Nanobody edits against the biotin operon repressor of Desulfoprunum benzoelyticum

The target was the biotin operon repressor of Desulfoprunum benzoelyticum, possibly a single domain of it, with this sequence: MVEMLGEMLGEMLGETRYAILSRIQQNPEITTVKLAQELGLSTTAVEKQIGLLKEQGYLKRVGPAKGGHWQVVAG

The site centred on its N-terminal helix, which is rich in methionine and leucine. The starting binder was this nanobody: QVQLQESGGGLVQAGGSLRVSCAASGRTSSIQLTAWFRQAPGKEREFLAAMNRIGSTRYGDSVRGRFTISRDYAKNSVDLQLDGLRPEDTAVYYCAALVRIDYGTGYTREVYWGQGTQVTVSS

Structure prediction before any mutation:
Amino acid sequence: MVEMLGEMLGEMLGETRYAILSRIQQNPEITTVKLAQELGLSTTAVEKQIGLLKEQGYLKRVGPAKGGHWQVVAG
Amino acid sequence: QVQLQESGGGLVQAGGSLRVSCAASGRTSSIQLTAWFRQAPGKEREFLAAMNRIGSTRYGDSVRGRFTISRDYAKNSVDLQLDGLRPEDTAVYYCAALVRIDYGTGYTREVYWGQGTQVTVSS
């Protein structure tokens, strides 16, 4: 049971990251508030996941800190 | 330590609805995943739904579309809304928590179970 739930937890985190990348690819100007609303997550959770995706090289910021947009980096 | 207490079970007619709640106490910040299972007499325990700390959810195939997992911040609970109930949904419904236990430089995981709440669906 521990192993099953641990694997499920890991898969769920990966699915969340994929969903965020997919939505940004469709709308690069999407806000974290809008992303959180669409995914049923807190804005803090979305911000954390975006930070991880940026660190891992899946996202990069384009334009100014305010008013810029995200670019999904193809692997 | 984490303690889990289920509530909200009962007797309901087919087509009806119930809401079961899983209240957690103790070191609740160590819970990484809260899940709902059920067990009917003579059957194995069946996964229904799970929610992690960031609110992401997963559902078992047999209950997809009928059951909804959510967090109730006022009650500090993870709830399962049971809609469109059928006699074959009759079971004891269990809450489980996947808990992180820290050991200085590392950690392990354990699963804690509630005592269960009976849901009985009459035809």
């Amino acid at each position: 049971m521990v192993e099953m739930l641990g694997e499920m937890l890991g898969e769920m985190l990966g699915e969340t990251r994929y969903a965020i990348l997919s939505r940004i690819q469709q709308n690069p100007e999407i806000t974290t508030v809008k992303l959180a609303q669409e995914l049923g997550l807190s804005t803090t959770a979305v911000e954390k996941q975006i930070g991880l995706l940026k660190e891992q090289g899946y996202l990069k910021r384009v334009g100014p800190a305010k008013g810029g947009h995200w670019q999904v980096v193809a692997g | 330590q984490v303690q889990l207490q289920e509530s909200g079970g009962g007797l309901v007619q087919a087509g009806g609805s119930l809401r079961v709640s899983c209240a957690a106490s103790g070191r609740t910040s160590s819970i990484q995943l809260t899940a709902w299972f059920r067990q009917a007499p003579g059957k194995e325990r069946e996964f229904l739904a799970a929610m992690n700390r960031i609110g992401s959810t997963r559902y078992g195939d047999s209950v997809r579309g009928r059951f909804t997992i959510s967090r109730d911040y006022a009650k500090n609970s993870v709830d399962l809304q049971l809609d469109g109930l059928r006699p074959e949904d009759t079971a004891v419904y269990y809450c489980a928590a996947l808990v992180r236990i820290d050991y200085g430089t590392g950690y392990t995981r354990e699963v804690y179970w509630g005592q269960g709440t009976q849901v009985t669906v009459s035809s």

All structures were computed, as was every verdict on whether an edit helped binding, and nothing was measured. Residues are numbered sequentially along each chain, without an antibody numbering scheme, and edits always refer to the binder.

In the starting model, the binder covered target Met1, Val2, Met4, Leu5, Met8, Leu9 and Met12 with a largely hydrophobic surface. This included Leu33 of CDR1, Leu98 and Val111 of CDR3, and the framework aromatics Phe37, Phe47 and Trp113. The starting design served as the first lead.

Trial 1 was Ala50Leu + Arg58Tyr, both in CDR2. Ala50 grazed target Met8 and Met12, while Arg58 lay against both methionines and formed salt bridges with target Glu11 and Glu15. The pair ranked worse than the current lead. No reliable pose emerged, but tyrosine cannot replace the positive charge, and leucine may have crowded the helix. Either edit could have been responsible.

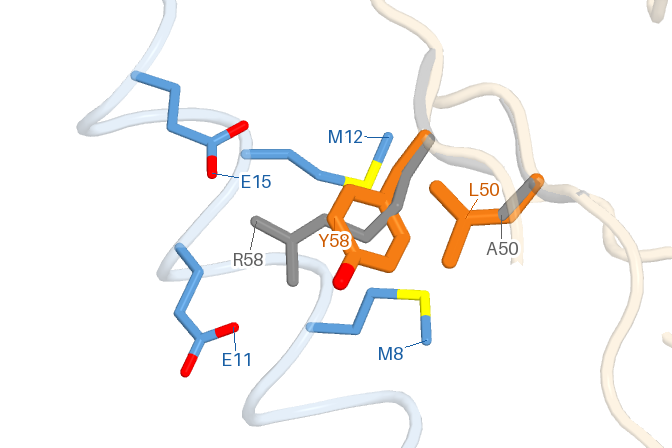
Ala50Leu + Arg58Tyr is shown with old side chains in gray, new ones in orange, and target Met8, Glu11, Met12 and Glu15 in blue. Dashes in these pictures mark polar contacts in a single prediction; the text follows the consensus of the predictions, so the two can differ.

Trial 2, Arg58Asn + Leu98Phe, changed the same arginine along with a CDR3 leucine that touched target Val2, Leu5 and Leu9. It was predicted to impair binding, and the model could not place the variant with confidence. The loss of the salt bridges and a poor fit of the rigid phenyl ring were both plausible causes.

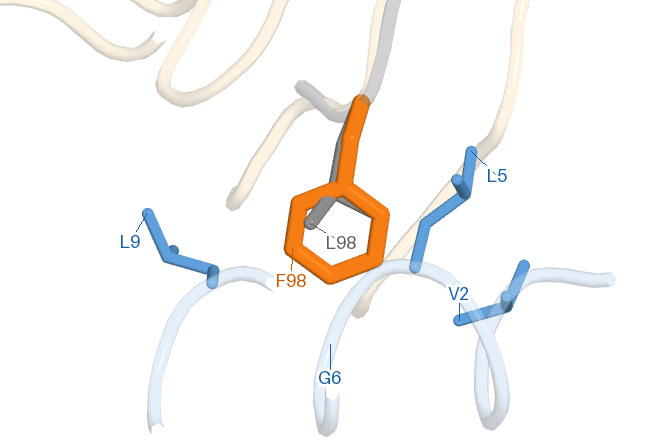
Leu98Phe is shown beside target Val2, Leu5, Gly6 and Leu9.

Trial 3 combined Asn52Ile + Val111Leu. Asn52 in CDR2 rested on target Met12, and Val111 in CDR3 met target Met1, Val2 and Leu5. The combination was predicted to be neutral and was not kept. Its geometry was uncertain. Extra hydrophobic bulk apparently offered nothing here, although opposing effects could have cancelled.

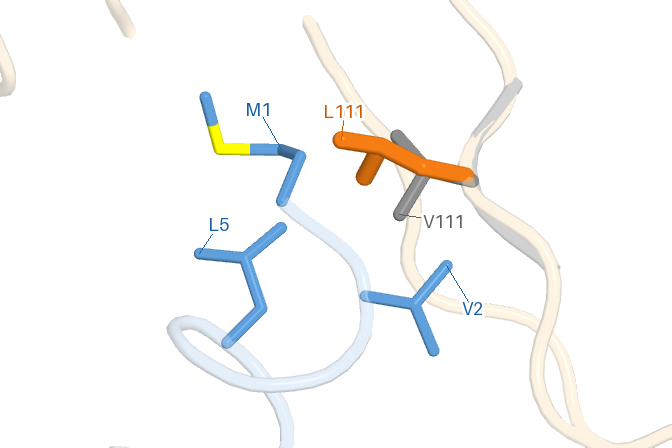
Val111Leu appears with target Met1, Val2 and Leu5.

In trial 4, Leu33Ser replaced a CDR1 side chain that spanned target Leu5, Leu9 and Met12. The modelled interaction got weaker, with no dependable structure to inspect. Those target residues lie on successive turns of one helix face, and a small polar serine probably could not cover them as leucine had.

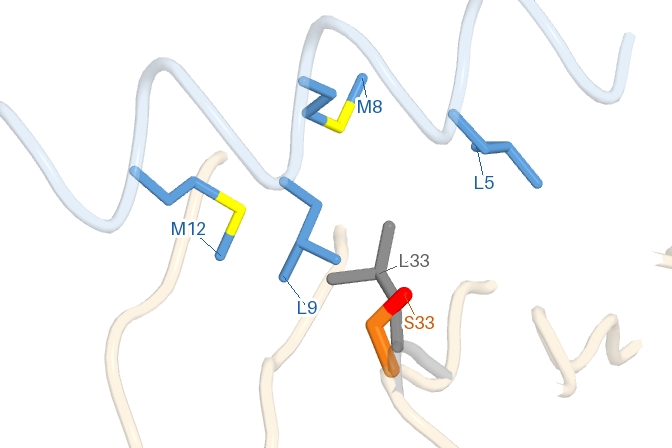
Leu33Ser is drawn with target Leu5, Met8, Leu9 and Met12.

Trial 5 tested Ala35Phe at a CDR1 position that only brushed target Leu5. By the model, this variant was less likely to bind. Its contacts could not be established, but the ring may have needed more room than was available. A light contact does not necessarily mark a cavity waiting to be filled.

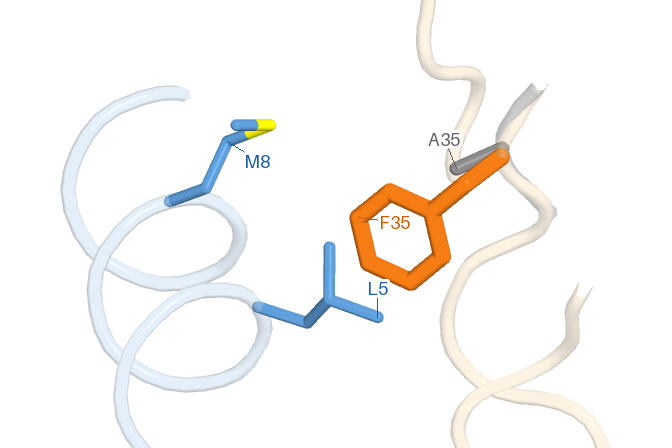
Ala35Phe is shown near target Leu5 and Met8.

Trial 6 was Asn52Phe + Leu98Glu, altering the binder's contact with target Met12 and its contact with target Val2, Leu5 and Leu9, respectively. The pair was predicted to be deleterious and gave no trustworthy pose. Burying a carboxylate among aliphatic side chains is usually costly, which made the glutamate a reasonable suspect, though its effect was not isolated.

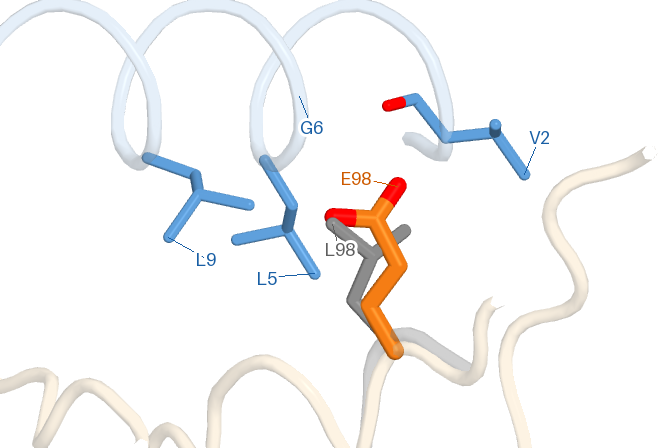
Leu98Glu appears alongside target Val2, Leu5, Gly6 and Leu9.

Trial 7 paired Leu33Val + Arg58Tyr. The leucine had covered target Leu5, Leu9 and Met12, and the arginine had engaged target Met8, Met12, Glu11 and Glu15. The variant ranked worse, and its placement remained unresolved. Valine's shorter reach, the missing charge or both might explain this. All three replacements of binder Arg58 had fared poorly, but each came with a second edit.

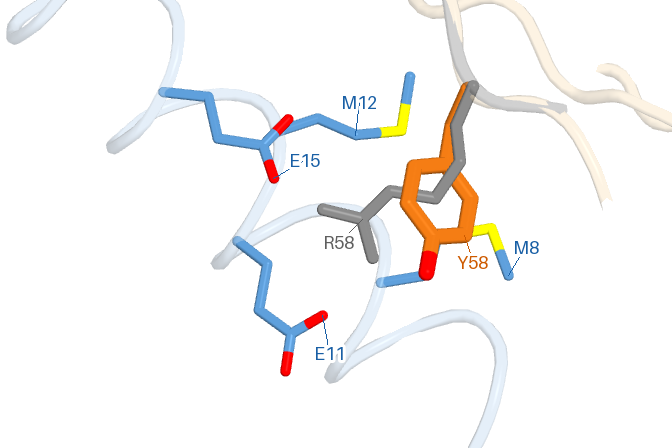
Arg58Tyr is drawn beside target Met8, Glu11, Met12 and Glu15.

In trial 8, Asn52Tyr + Glu110Asp changed the CDR2 residue on target Met12 and a CDR3 residue in marginal contact with target Val2. The edits were predicted to impair binding. Without a reliable pose, the cause was unclear. An aromatic ring may have been too large at binder position 52, as it may have been in trial 6, but the shorter acid could also have mattered.

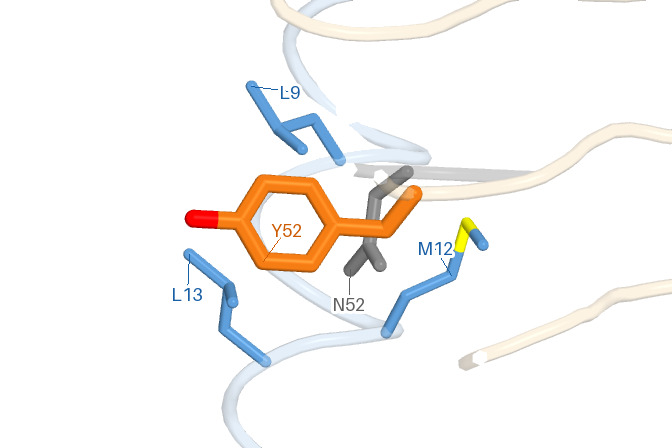
Asn52Tyr is shown with target Leu9, Met12 and Leu13.

Trial 9 introduced two aromatics through Gln32Tyr + Ala50Trp. Gln32 in CDR1 lay against target Leu9, and Ala50 was just within reach of target Met8 and Met12. The modelled interaction weakened, and no clear arrangement was found. Crowding was a possible reason, consistent with the earlier pair that enlarged binder Ala50, although the tyrosine might have contributed.

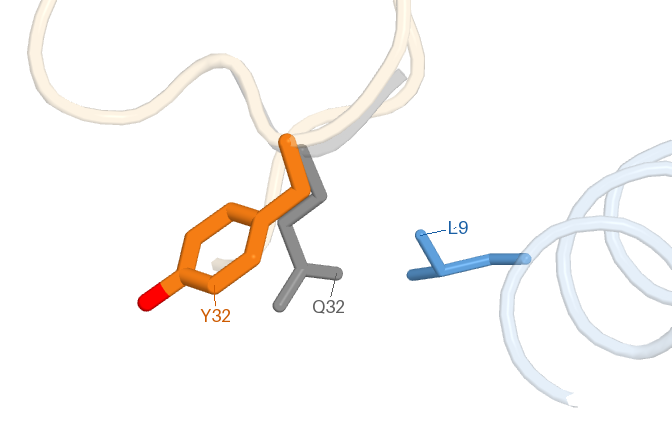
Gln32Tyr appears next to target Leu9.

Trial 10, Leu98Ile, swapped the leucine touching target Val2, Leu5 and Leu9 for its isomer. This ranked worse than the current lead. The new contacts were uncertain, but since size and hydrophobicity hardly changed, branching closer to the backbone was the likely problem. Together with the phenylalanine and glutamate variants, this suggested a preference for leucine's particular shape.

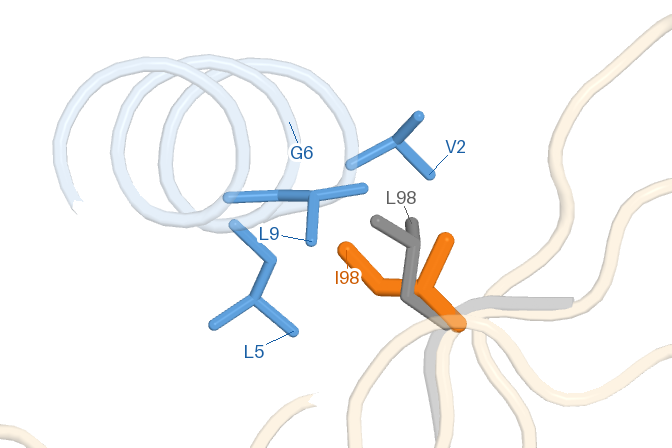
Leu98Ile is drawn among target Val2, Leu5, Gly6 and Leu9.

Trial 11 made the single edit Asn52Ser, shortening the side chain that rested on target Met12. Predicted binding was about the same, so the starting design remained the current lead. The variant had no well-defined pose, but the result suggested that the asparagine amide contributed little that serine could not.

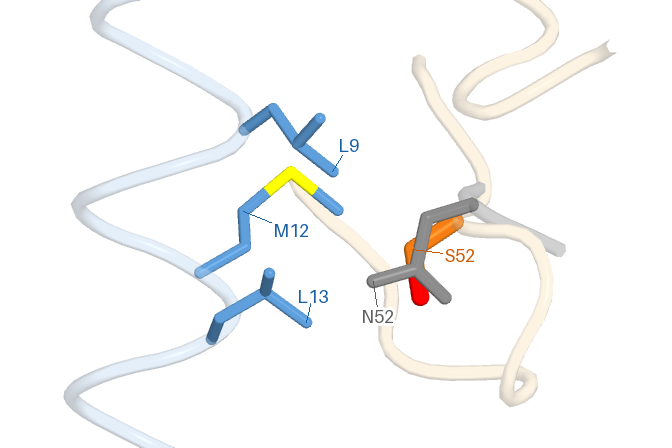
Asn52Ser is shown near target Leu9, Met12 and Leu13.

Trial 12 was Gln32Ser, shortening the CDR1 side chain that touched target Leu9. It was predicted to improve binding and became the current lead. Ser32 kept the Leu9 contact, made a hydrogen bond through its own backbone to target Tyr58, and formed another to the backbone of target Ala74.

Elsewhere, binder Leu33 gained contact with target Met8, and binder Arg53 reached target Gly57 and hydrogen-bonded to the backbone of target Gln56. Binder Ile54 lost its contact with target Ala45, and binder Arg58 lost its salt bridge to target Glu15. The smaller residue probably let the loops settle differently, engaging the surface around target Tyr58 and the C-terminus.

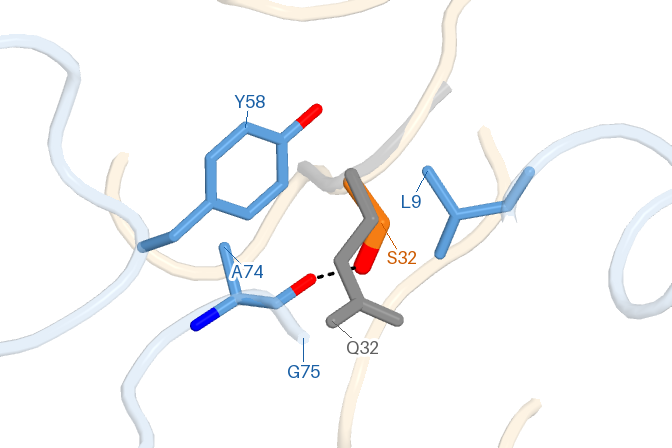
Gln32Ser appears with target Leu9, Tyr58, Ala74 and Gly75.

In trial 13, Ile31Leu changed the neighbouring CDR1 residue, which only skimmed target Ala74. The variant ranked far better, and the edit was carried forward with Gln32Ser. Leu31 touched Ala74 just as lightly, so the contacts did not explain the gain. An effect on the loop's own conformation was one possibility.

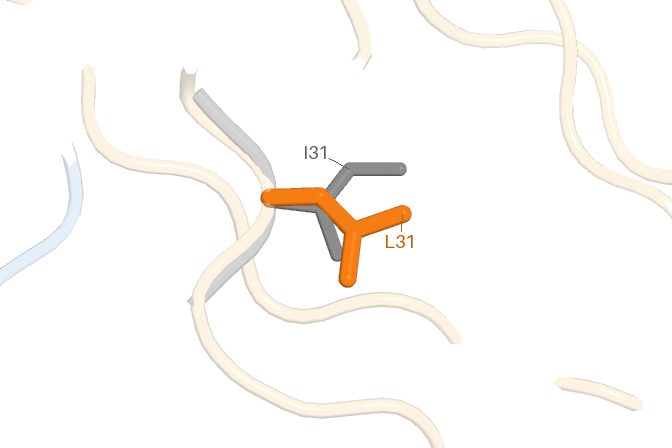
Ile31Leu is shown with no target residue close enough to be drawn.

Trial 14 tested Arg53Pro in CDR2. The arginine lay against target Gly57 and Tyr58, hydrogen-bonded to the backbone of target Gln56, and bonded to Tyr58 through its own backbone. By the model, the variant was far less likely to bind, and it could not be positioned reliably. Proline lacks both the long polar side chain and a backbone NH, and it restricts loop geometry, so several interactions may have failed together.

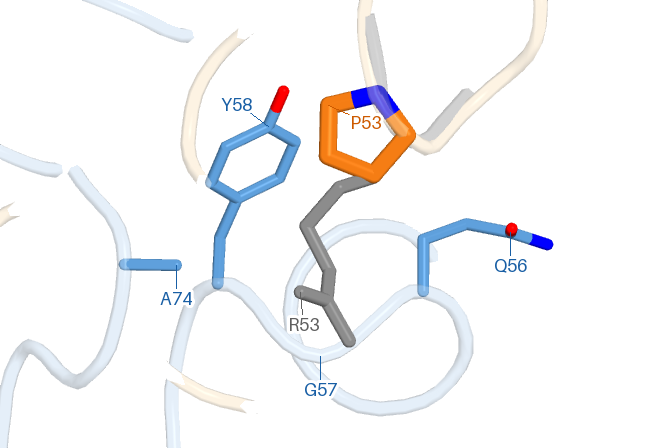
Arg53Pro is drawn with target Gln56, Gly57, Tyr58 and Ala74.

Trial 15 was Arg100Thr in CDR3. This arginine hydrogen-bonded to target Gln25 and to the backbone of target Val72 and Gly75, while lying along target Val72, Val73 and Ala74. The modelled interaction became much weaker. No dependable contacts could be read, but threonine was presumably too short to reproduce a network built on arginine's reach and multiple hydrogen-bond donors.

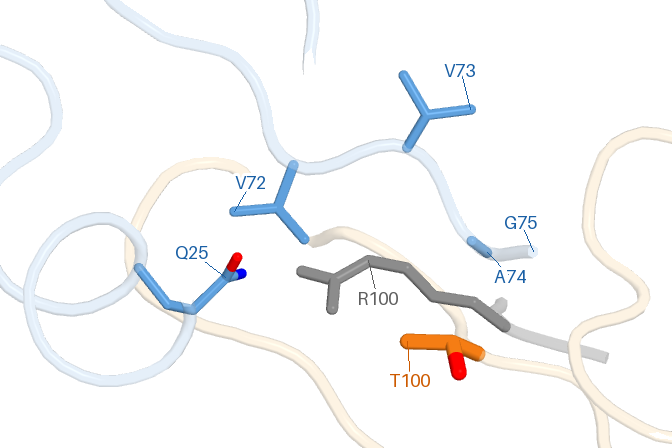
Arg100Thr appears beside target Gln25, Val72, Val73, Ala74 and Gly75.

Trial 16 combined Tyr107Trp + Arg109His, also in CDR3. Tyr107 rested against target Gln25, and Arg109 hydrogen-bonded to the backbone of target Gly75. The pair was predicted to be strongly deleterious, and its pose was uncertain. Histidine may have fallen short of Gly75, or the larger indole may have fitted poorly. The trial could not separate the two.

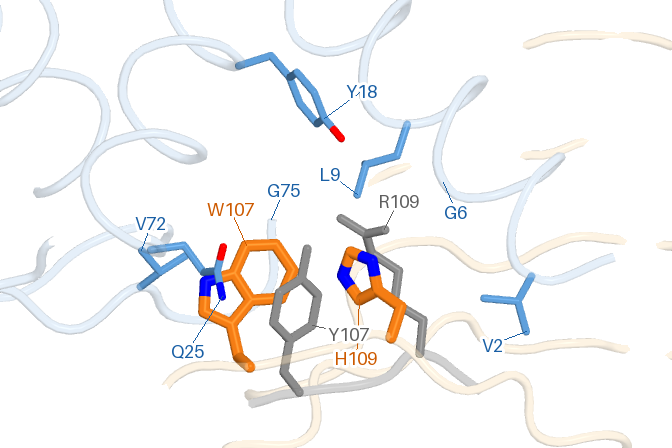
Tyr107Trp + Arg109His is shown with target residues including Tyr18, Gln25, Val72 and Gly75.

Trial 17, Ala35Thr, returned to the CDR1 alanine at the edge of target Leu5. It ranked far worse than the current lead and yielded no convincing pose. So slight a contact did not account for the size of the drop. Because phenylalanine had also been unfavorable, the simplest inference was that this position had little room for anything larger than a methyl group.

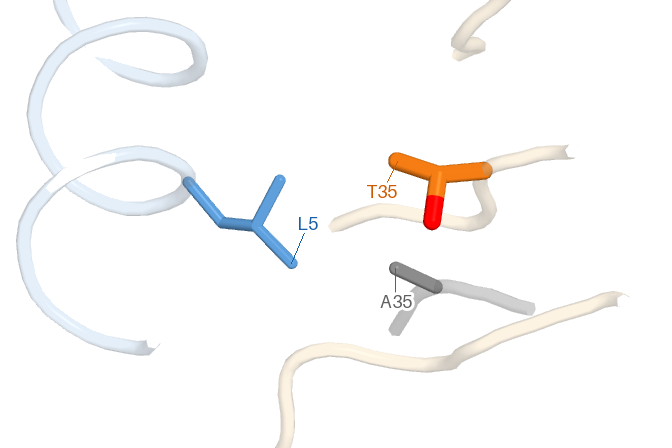
Ala35Thr is drawn next to target Leu5.

Trial 18 was Ser29Asp + Ile54Leu. Ser29 in CDR1 lightly touched target Gly57, Val73 and Ala74, while Ile54 in CDR2 by then sat against target Arg17, Leu52, Gln56 and Tyr58. The pair was predicted to be beneficial, and both edits joined the current lead. Asp29 kept the same faint contacts, and Leu54 retained the isoleucine's partners while adding target Leu13. Better hydrophobic packing was a plausible reason, but neither edit was tested alone.

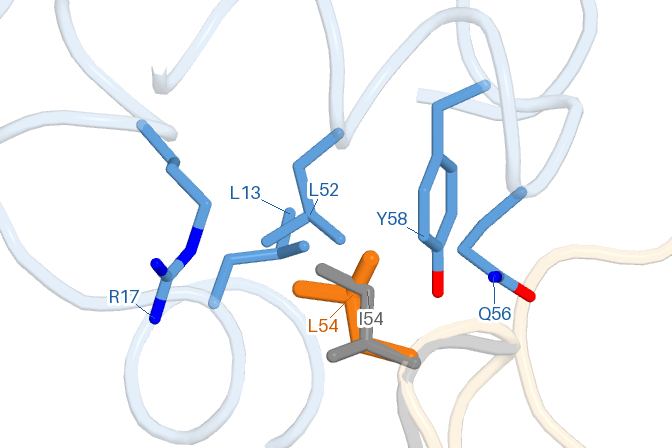
Ile54Leu appears among target Leu13, Arg17, Leu52, Gln56 and Tyr58.

In trial 19, Tyr107Phe removed the hydroxyl from the CDR3 ring lying on target Gln25. The edit was predicted to be neutral and was not adopted. Phenylalanine made the same contact, which suggested that the hydroxyl added little.

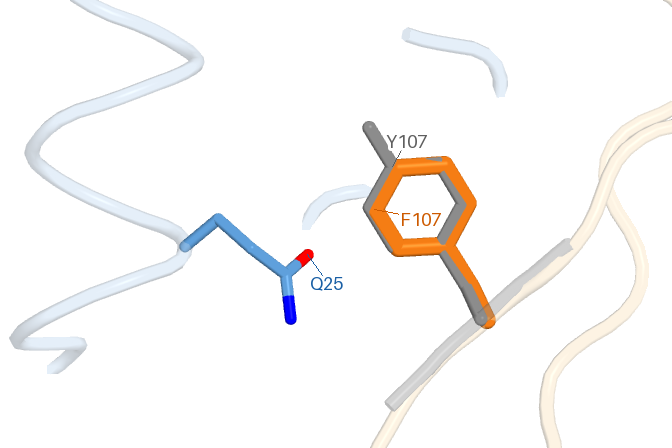
Tyr107Phe is shown beside target Gln25.

The best design overall came from trial 18 and carried Ser29Asp + Ile31Leu + Gln32Ser + Ile54Leu. It ranked far better than the start, and its predicted interface was moderately confident. Its sequence was: QVQLQESGGGLVQAGGSLRVSCAASGRTDSLSLTAWFRQAPGKEREFLAAMNRLGSTRYGDSVRGRFTISRDYAKNSVDLQLDGLRPEDTAVYYCAALVRIDYGTGYTREVYWGQGTQVTVSS

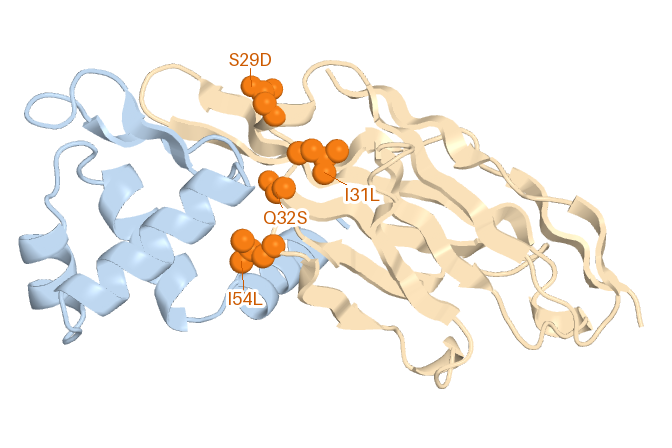
The whole final complex is shown with the target in pale blue, the binder in pale orange, and side chains that differ from the start as orange spheres.

Overall, the predictions favored a closely fitted hydrophobic surface against the target's N-terminal helix. On the binder, this meant leucines at positions 33 and 98 and a small alanine at 35, supported by Val111 and the untested Phe37, Phe47 and Trp113. Binder Arg58, paired with target Glu11, and binder Ala50 also seemed worth keeping, though that evidence came only from double edits.

Around target Tyr58 and the C-terminus, the predictions favored a binder with a small hydrogen-bonding serine at 32, leucine at 31, and arginines at 53 and 100 that reached the target backbone. Paired edits gave less direct support to binder Leu54, Asp29 and Arg109. Position 52 tolerated serine, and position 107 accepted either tyrosine or phenylalanine. By the model, the changes to avoid were added bulk at 35 and probably 50, a small polar residue at 33, altered shape at 98, proline at 53, and a short side chain at 100.